Mutating a nanobody against phosphoribosyl-ATP pyrophosphatase

The target is phosphoribosyl-ATP pyrophosphatase from Alkalilimnicola ehrlichii.

Target sequence: MSEQRDILKALAEVLEERRQADPATSYVAKLHHKGLDAILKKVGEEATEAVVAAKGGDRSQVIYETADLWFHSLIMLSACDAGPDDVLAELERRFGLSGIDEKAARNGQ

Starting nanobody, numbered sequentially along the chain: QVQLVESGGGLVQAGDSLRLSCAASGRTSGLDWMGWFRQAPGKERERVASIFFDDGDTDYADSVKGRFTISRDNAKRTLYLQMNTLKPEDTAVYYCAAEGRFVLLYWGQGTQVTVSS

The two are predicted to dock like this:
């Protein structure tokens, strides 16, 4: 498994913990306190910012705005009682890797 | 990375006003909120006021409601705390704080406010 998957899991765990923090000094807690519609608005806004960054051609800005989109997507998943592992399992299913333990499929990657 | 620098502290008399400033520099576009905390000698640091950047929501500690006003100037990347009707109990080191994306917390170095009776 990629070390980058471990980072997504670690971030999701922090975001889950921060749901219980003080909404006055935790952005994550504030979004959950405001409810699903507030979270969904942020996901849409960050998606738009990522599109604008890509249109502007600045590689580092594209990476930063995409990270913001992923961040808010993790908050949305948390609000829906899901996490990054659920999304990764679905991607693996579509790619044809679900349930695979075949070493030959892994060795050239 | 974000750097926070406070200014505007000093020695004043009870009943006076002061305005604190906090200049933010660096990657400030990713900040979600800024606020002011204070710490008096021998006491724990406490939240004074906060403001969220997305909707302008503010929150104040009960001890300062009606006397202190938090505000910001997006063009200058500056956070303000207007402190009116100061009391000796307001004596503390005042810190600017901010939260960036991915729950990163930033602190300034602090500015001393001393209110004599």
């Amino acid at each position: 498994m990629s070390e980058q998957r471990d980072i997504l899991k670690a971030l999701a765990e922090v975001l889950e913990e921060r749901r219980q923090a003080d909404p006055a000094t935790s952005y994550v807690a504030k979004l959950h306190h405001k409810g699903l519609d507030a979270i969904l608005k942020k996901v849409g806004e960050e998606a738009t910012e990522a599109v604008v960054a890509a249109k502007g051609g600045d590689r580092s800005q594209v990476i930063y705005e995409t990270a913001d989109l992923w961040f808010h997507s993790l908050i949305m998943l948390s609000a829906c009682d899901a996490g990054p592992d659920d999304v990764l399992a679905e991607l693996e299913r579509r790619f044809g890797l679900s349930g695979i333990d075949e070493k030959a499929a892994r060795n050239g990657q | 990375q974000v750097q926070l620098v406070e200014s505007g502290g000093g020695l004043v008399q009870a009943g006076d006003s002061l305005r604190l400033s906090c200049a933010a520099s660096g990657r400030t576009s990713g900040l979600d909120w800024m606020g002011w905390f204070r710490q008096a000698p021998g006491k724990e640091r406490e939240r004074v006021a906060s403001i969220f950047f997305d909707d302008g929501d503010t929150d104040y500690a009960d001890s300062v409601k009606g006397r202190f006003t938090i505000s910001r100037d997006n063009a200058k990347r500056t956070l303000y705390l207007q402190m009116n009707t100061l009391k000796p109990e307001d004596t503390a080191v005042y810190y600017c704080a901010a939260e960036g994306r991915f729950v990163l917390l930033y602190w300034g170095q602090g500015t001393q406010v001393t209110v004599s009776s």

Every structure and every effect on binding described here is a computational prediction, not a measurement.

The starting nanobody is the first template, the design against which a variant is compared. F52L and D59E alter CDR2, where F52 lies against target P23, A24, S26, Y27 and K30, and D59 touches A24. The substitutions are predicted to reduce affinity. No reliable pose emerges, so the damage cannot be traced to either one.

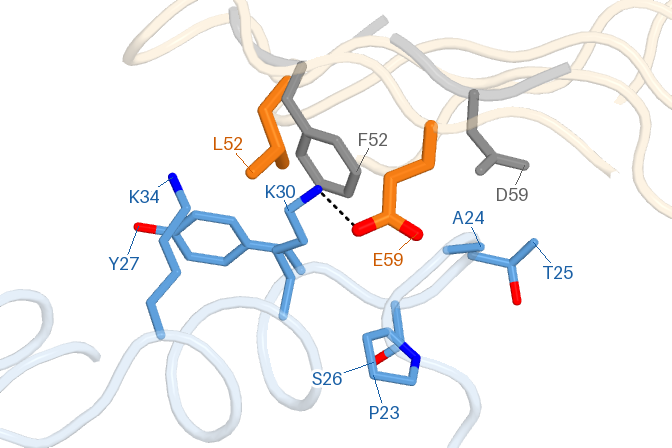
F52L and D59E beside target A24, Y27 and K30, with old side chains gray, new ones orange and target residues blue. Throughout, dashed lines are the polar contacts of just the one model drawn; the text counts only contacts that most of the models share.

The next variant combines S50W, F52D and D55E in CDR2 with R101K in CDR3. S50 hydrogen-bonds to the backbone of target A24, F52 covers the stretch around Y27, D55 pairs with target K30 and K34, and R101 meets target D68 and F71. This binder is predicted to underperform the template badly, and its placement is uncertain. Bulk at 50 and charge at 52 are both plausible causes.

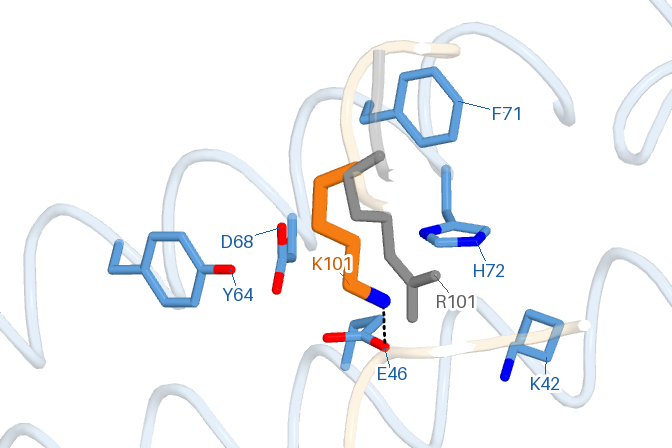
R101K near target Y64, D68 and F71.

D32N removes a charge from a CDR1 residue resting on target Y27. It leaves the predicted hold on the target tighter. N32 keeps that contact, framework F37 now touches target T25, and binder R101 trades its contact with F71 for a hydrogen bond to target Y64. A neutral side chain may sit more comfortably against the aromatic ring. This variant becomes the template.

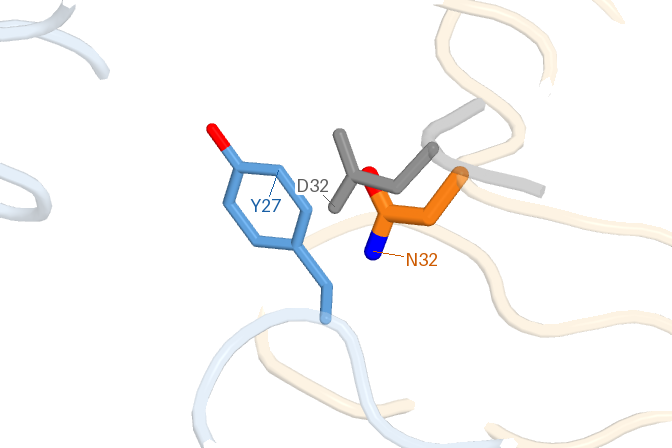
D32N beside target Y27.

N32L and S50F put hydrophobic groups in place of the residues touching target Y27 and the A24 backbone. Against the template, the computed result is far worse, with no dependable pose. Phenylalanine cannot make the serine's hydrogen bond, though leucine may share the blame.

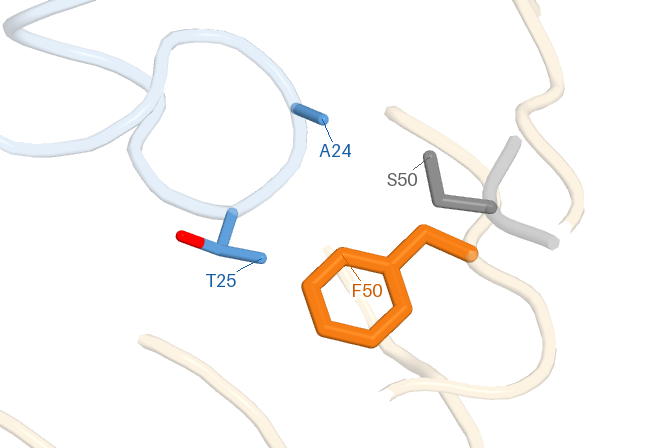
S50F near target A24 and T25.

E99W and R101K both change CDR3. E99 forms a salt bridge with target R18 and a hydrogen bond to the Y27 backbone, while R101 engages target Y64 and D68. The substitutions sharply reduce predicted affinity, and the model cannot place the binder with confidence. Losing the two polar links of E99 is a likely contributor.

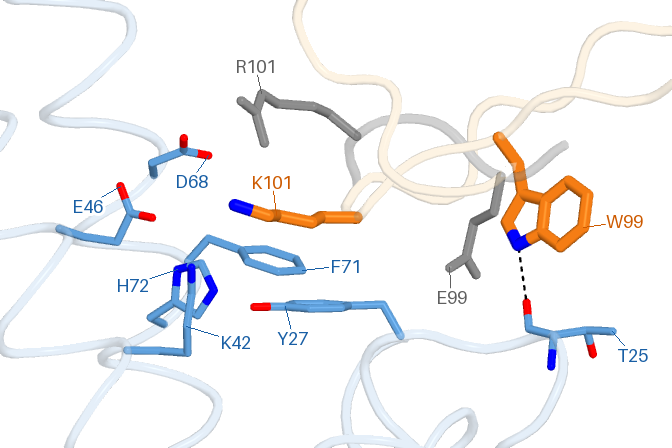
E99W and R101K near target Y27, D68 and F71.

F102Y adds a hydroxyl to a CDR3 ring that leans on target F71. The binder bearing it is predicted to perform like the template. Y102 keeps F71 and hydrogen-bonds to target D68, a gain perhaps offset by the cost of stripping water from both partners. The template stays.

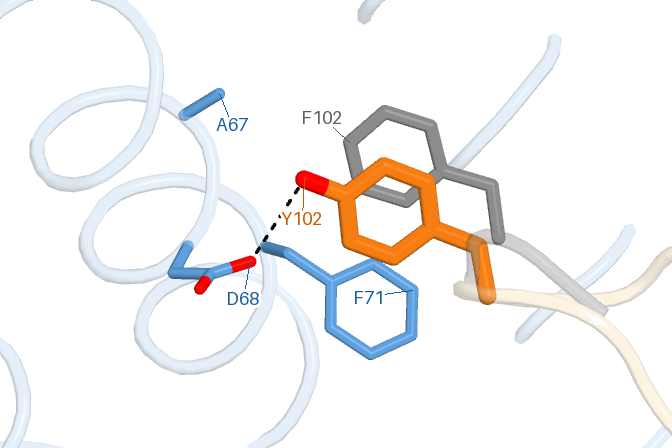
F102Y beside target D68 and F71.

F53L changes a CDR2 residue with no lasting target contact. The modelled hold remains as it was. L53 also stays clear of the target, which probably explains the indifference, although neighboring F52 loses touch with target S26. The mutation is not kept.

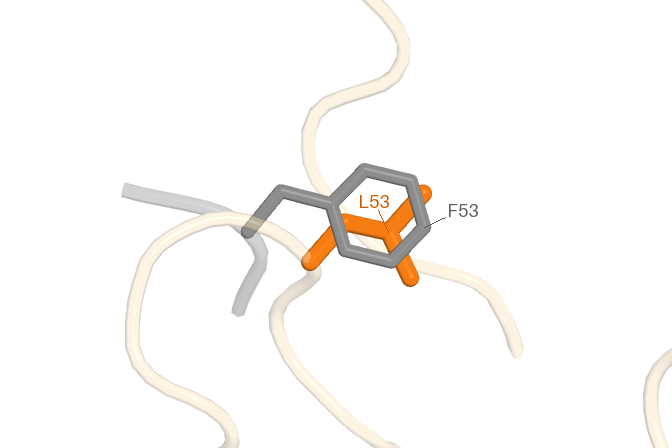
F53L, with no target residue close enough to draw.

F52I, D55K, F102Y and V103A come together. F52 and D55 both meet target K30, F102 touches target F71, and V103 in CDR3 contacts target V14 and R18. The prediction is far worse than for the template and offers no trustworthy pose. D55K points a positive charge toward target K30 and K34, one of several possible liabilities.

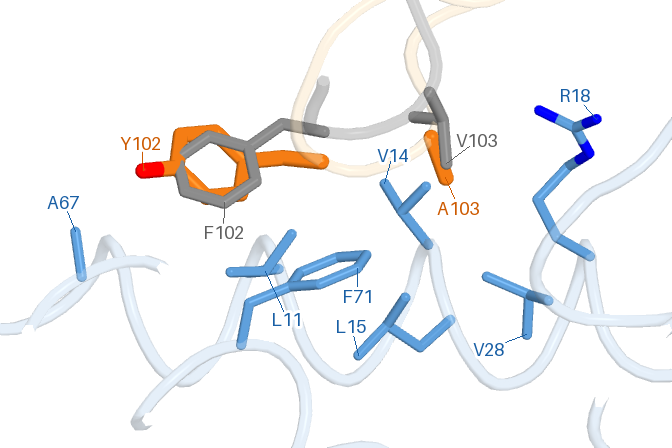
V103A and F102Y near target V14, R18 and F71.

D54E lengthens a CDR2 acid paired with target K30, and R101F replaces the arginine bonded to target Y64 and D68. The substitutions enhance predicted affinity. E54 reaches target K42 instead, despite the like charge of target E45 nearby, and F101 rests on Y64. Binder F102 adds contacts with target Y27, D68 and H72, while V103 stops packing against R18. The better-seated ring at 102 may account for the gain. Both mutations enter the template.

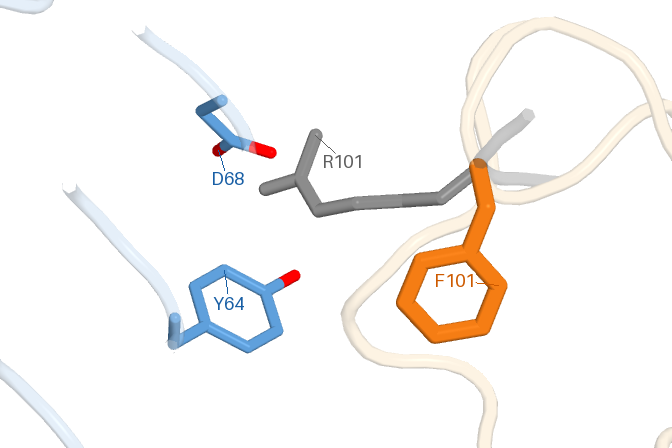
R101F beside target Y64 and D68.

N32S shrinks the residue on target Y27, and F102Y revisits the ring now surrounded by target Y27, D68, F71 and H72. The binder bearing both is predicted to outperform the template. All these contacts persist, and Y102 adds a hydrogen bond to D68. Since F102Y was neutral earlier, the gain could come from the serine or from the ring's changed surroundings. Both are carried forward.

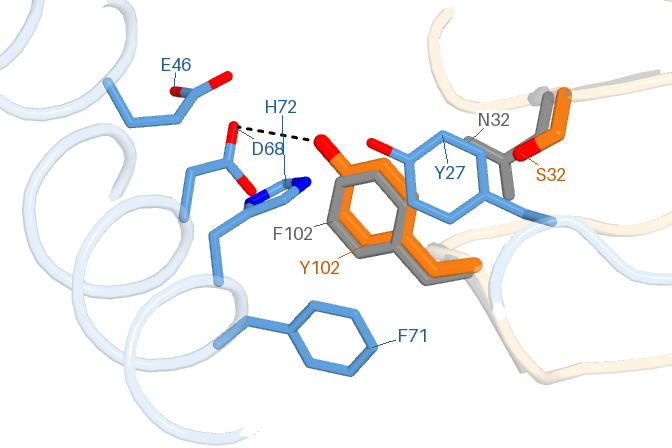
F102Y and N32S near target Y27, D68, F71 and H72.

S50L and E99H replace the residues bonded to the target backbone at A24 and Y27; E99 also touches S26 and pairs with R18. They leave the predicted hold much looser, with no credible pose. Leucine lacks a hydroxyl and histidine a negative charge, so either loss could matter.

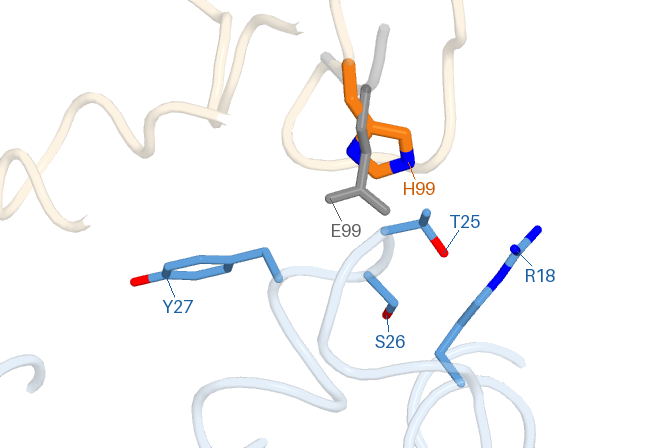
E99H near target R18, S26 and Y27.

V103I enlarges a residue that touches target V14 and F71 and bonds to R18 through its own backbone. Variant and template come out equivalent in the prediction. Isoleucine makes the same contacts, so the extra carbon apparently adds little. The template is unchanged.

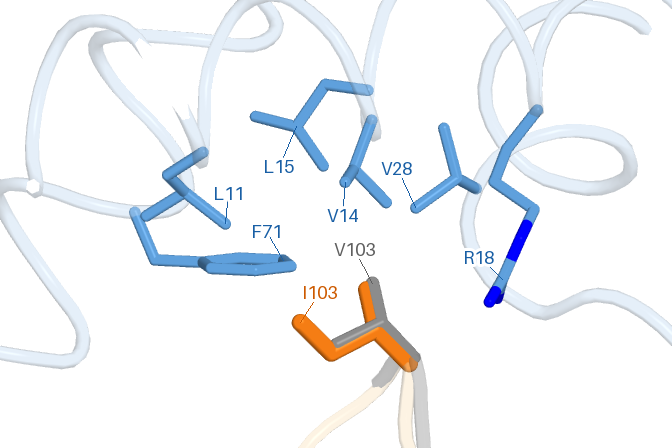
V103I among target V14, R18 and F71.

S32R and S50A alter the serines at target Y27 and A24. The substitutions greatly reduce predicted affinity. R32 stays on Y27 and gains a salt bridge to target D68, but A50 loses the hydrogen bond and only grazes A24. Binder Y102 no longer packs against D68, and framework R47 loses its salt bridge to target D22. The new ion pair seems a poor exchange for these losses.

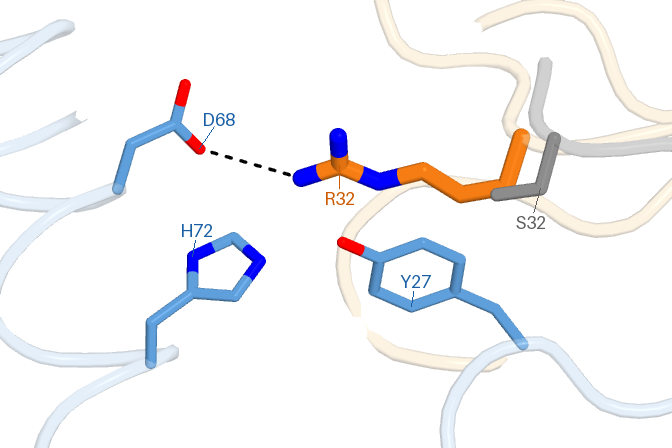
S32R near target Y27, D68 and H72.

D57Q in CDR2 joins F101D, V103I and L104N in CDR3. D57 pairs with target K30, F101 rests on target Y64, V103 touches target V14 and F71, and L104 has no regular partner. This binder is predicted to outperform the template. Q57 hydrogen-bonds to K30, D101 just brushes F71, I103 keeps F71 and the backbone bond to R18, and N104 remains free. The contacts do not explain the gain. All four pass into the template.

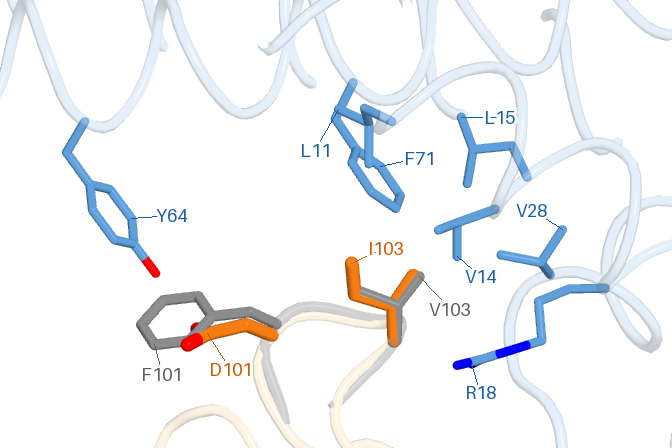
V103I and F101D near target R18, Y64 and F71.

S29D and G30S in CDR1 accompany Q57D and T58I in CDR2. Of the old residues, only Q57 engages the target, at K30. The expected hold stays as it was. D57 restores the salt bridge, binder S30 skims target Y64, and the other two make no lasting contact. K30 seems to accept either an acid or an amide here. None is kept.

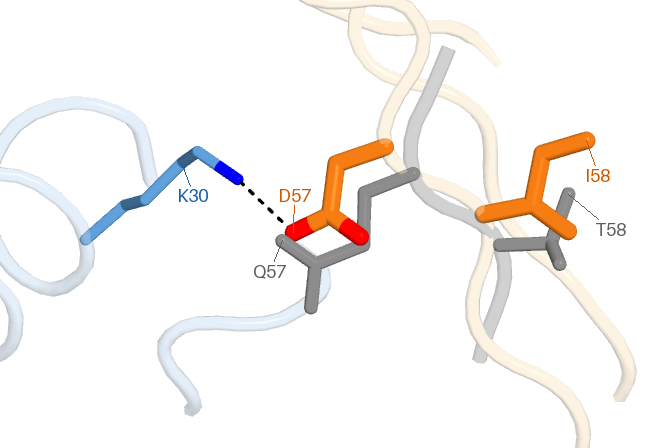
Q57D and T58I near target K30.

S50N, E54F, D59E and Y102M come next. S50 and D59 meet target A24, E54 pairs with target K42, and Y102 bonds to target D68. Relative to the template, the computed outcome is far worse. N50 and E59 preserve the A24 contacts, but F54 trades its salt bridge for packing on target Y27, K30 and L31, M102 loses D68, and binder F37 leaves T25. The lost polar links may outweigh the added packing.

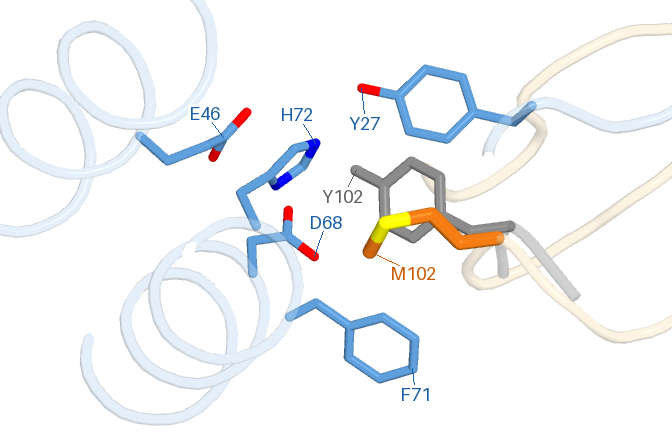
Y102M among target Y27, D68, F71 and H72.

F52L is tried alone, replacing the ring that spans target A24, S26, Y27 and K30. The substitution reduces predicted affinity. Leucine reaches only K30, binder D55 loses its bridge to that lysine, and binder E54 switches from target K42 to K34. A broad, flat ring probably covers this surface in a way that leucine cannot.

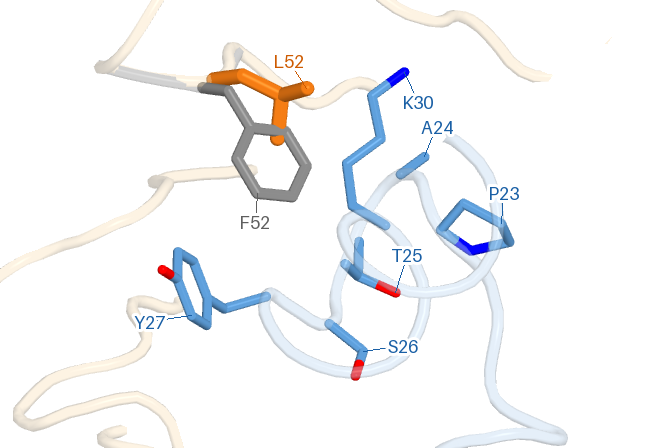
F52L beside target A24, S26, Y27 and K30.

F52L returns with I103P, changing that same ring and the residue that touches target F71 and bonds to R18 through its backbone. This binder is predicted to underperform the template severely, and no convincing pose is found. The drop exceeds that of F52L alone, perhaps because proline restricts the backbone geometry needed to meet R18.

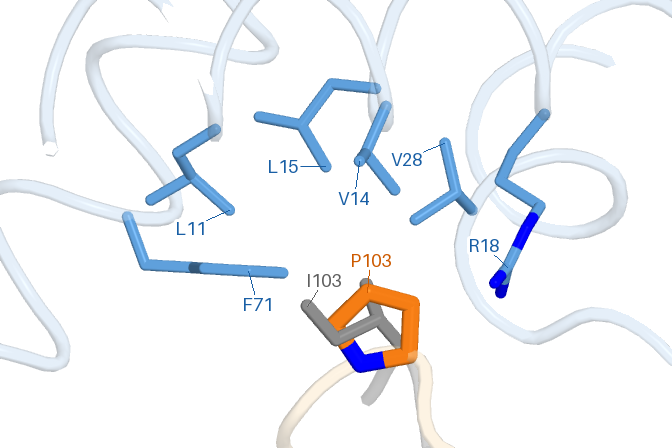
I103P near target R18 and F71, with the variant laid onto the earlier design's pose.

S32A, E99Q, Y102R and I103L are combined. S32 touches target Y27, E99 and I103 both bond to target R18, and Y102 lies among target Y27, D68, F71 and H72. The mutations leave the predicted hold far looser. A32 and Q99 retain Y27, but both bonds to R18 disappear. R102 forms salt bridges with target E46 and D68, yet loses H72 and approaches the like-charged K42. Releasing R18 is a likely cost, though no mutation is isolated.

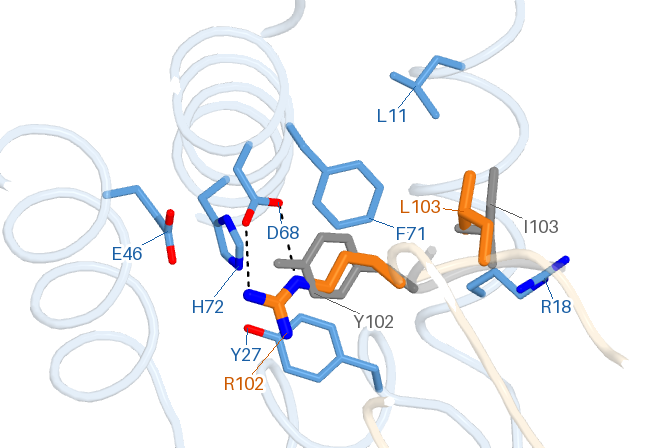
Y102R and I103L near target R18, E46, D68 and F71.

The best design is the standing template, which differs from the start by D32S, D54E, D57Q, R101D, F102Y, V103I and L104N. Its interface is modelled with confidence, and it is predicted to bind far better than the starting nanobody.

Final sequence: QVQLVESGGGLVQAGDSLRLSCAASGRTSGLSWMGWFRQAPGKERERVASIFFEDGQTDYADSVKGRFTISRDNAKRTLYLQMNTLKPEDTAVYYCAAEGDYINLYWGQGTQVTVSS

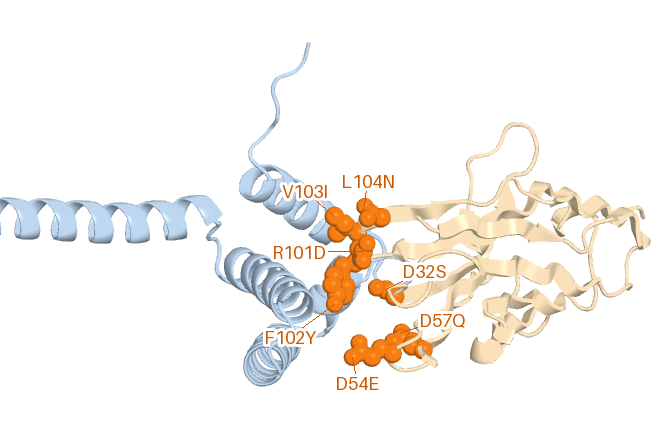
The whole final complex, with the target pale blue, the binder pale orange and side chains that differ from the start as orange spheres.

The predictions favor a binder that grips the target stretch from D22 to K30. Binder W33 and S50 hydrogen-bond to its backbone, F37, R47 and D59 sit alongside, and F52 spreads an aromatic ring across it. A small neutral residue at 32 suits target Y27. Acids at 54, 55 and 99 answer target K42, the K30 and K34 pair, and R18, respectively, while 57 can be an acid or an amide. Position 102 is best left aromatic, with tyrosine able to bond to target D68, and 103 accepts valine or isoleucine, keeping its backbone bond to R18.

The predictions argue against leucine at 52 and proline at 103. They also discourage replacing S50 or E99, since every variant that did so fared far worse, although each carried other mutations. Arginines at 32 and 102 formed new salt bridges in variants with much weaker predicted binding, so keeping the existing bonds and ring packing looks safer than trading them for new charge pairs.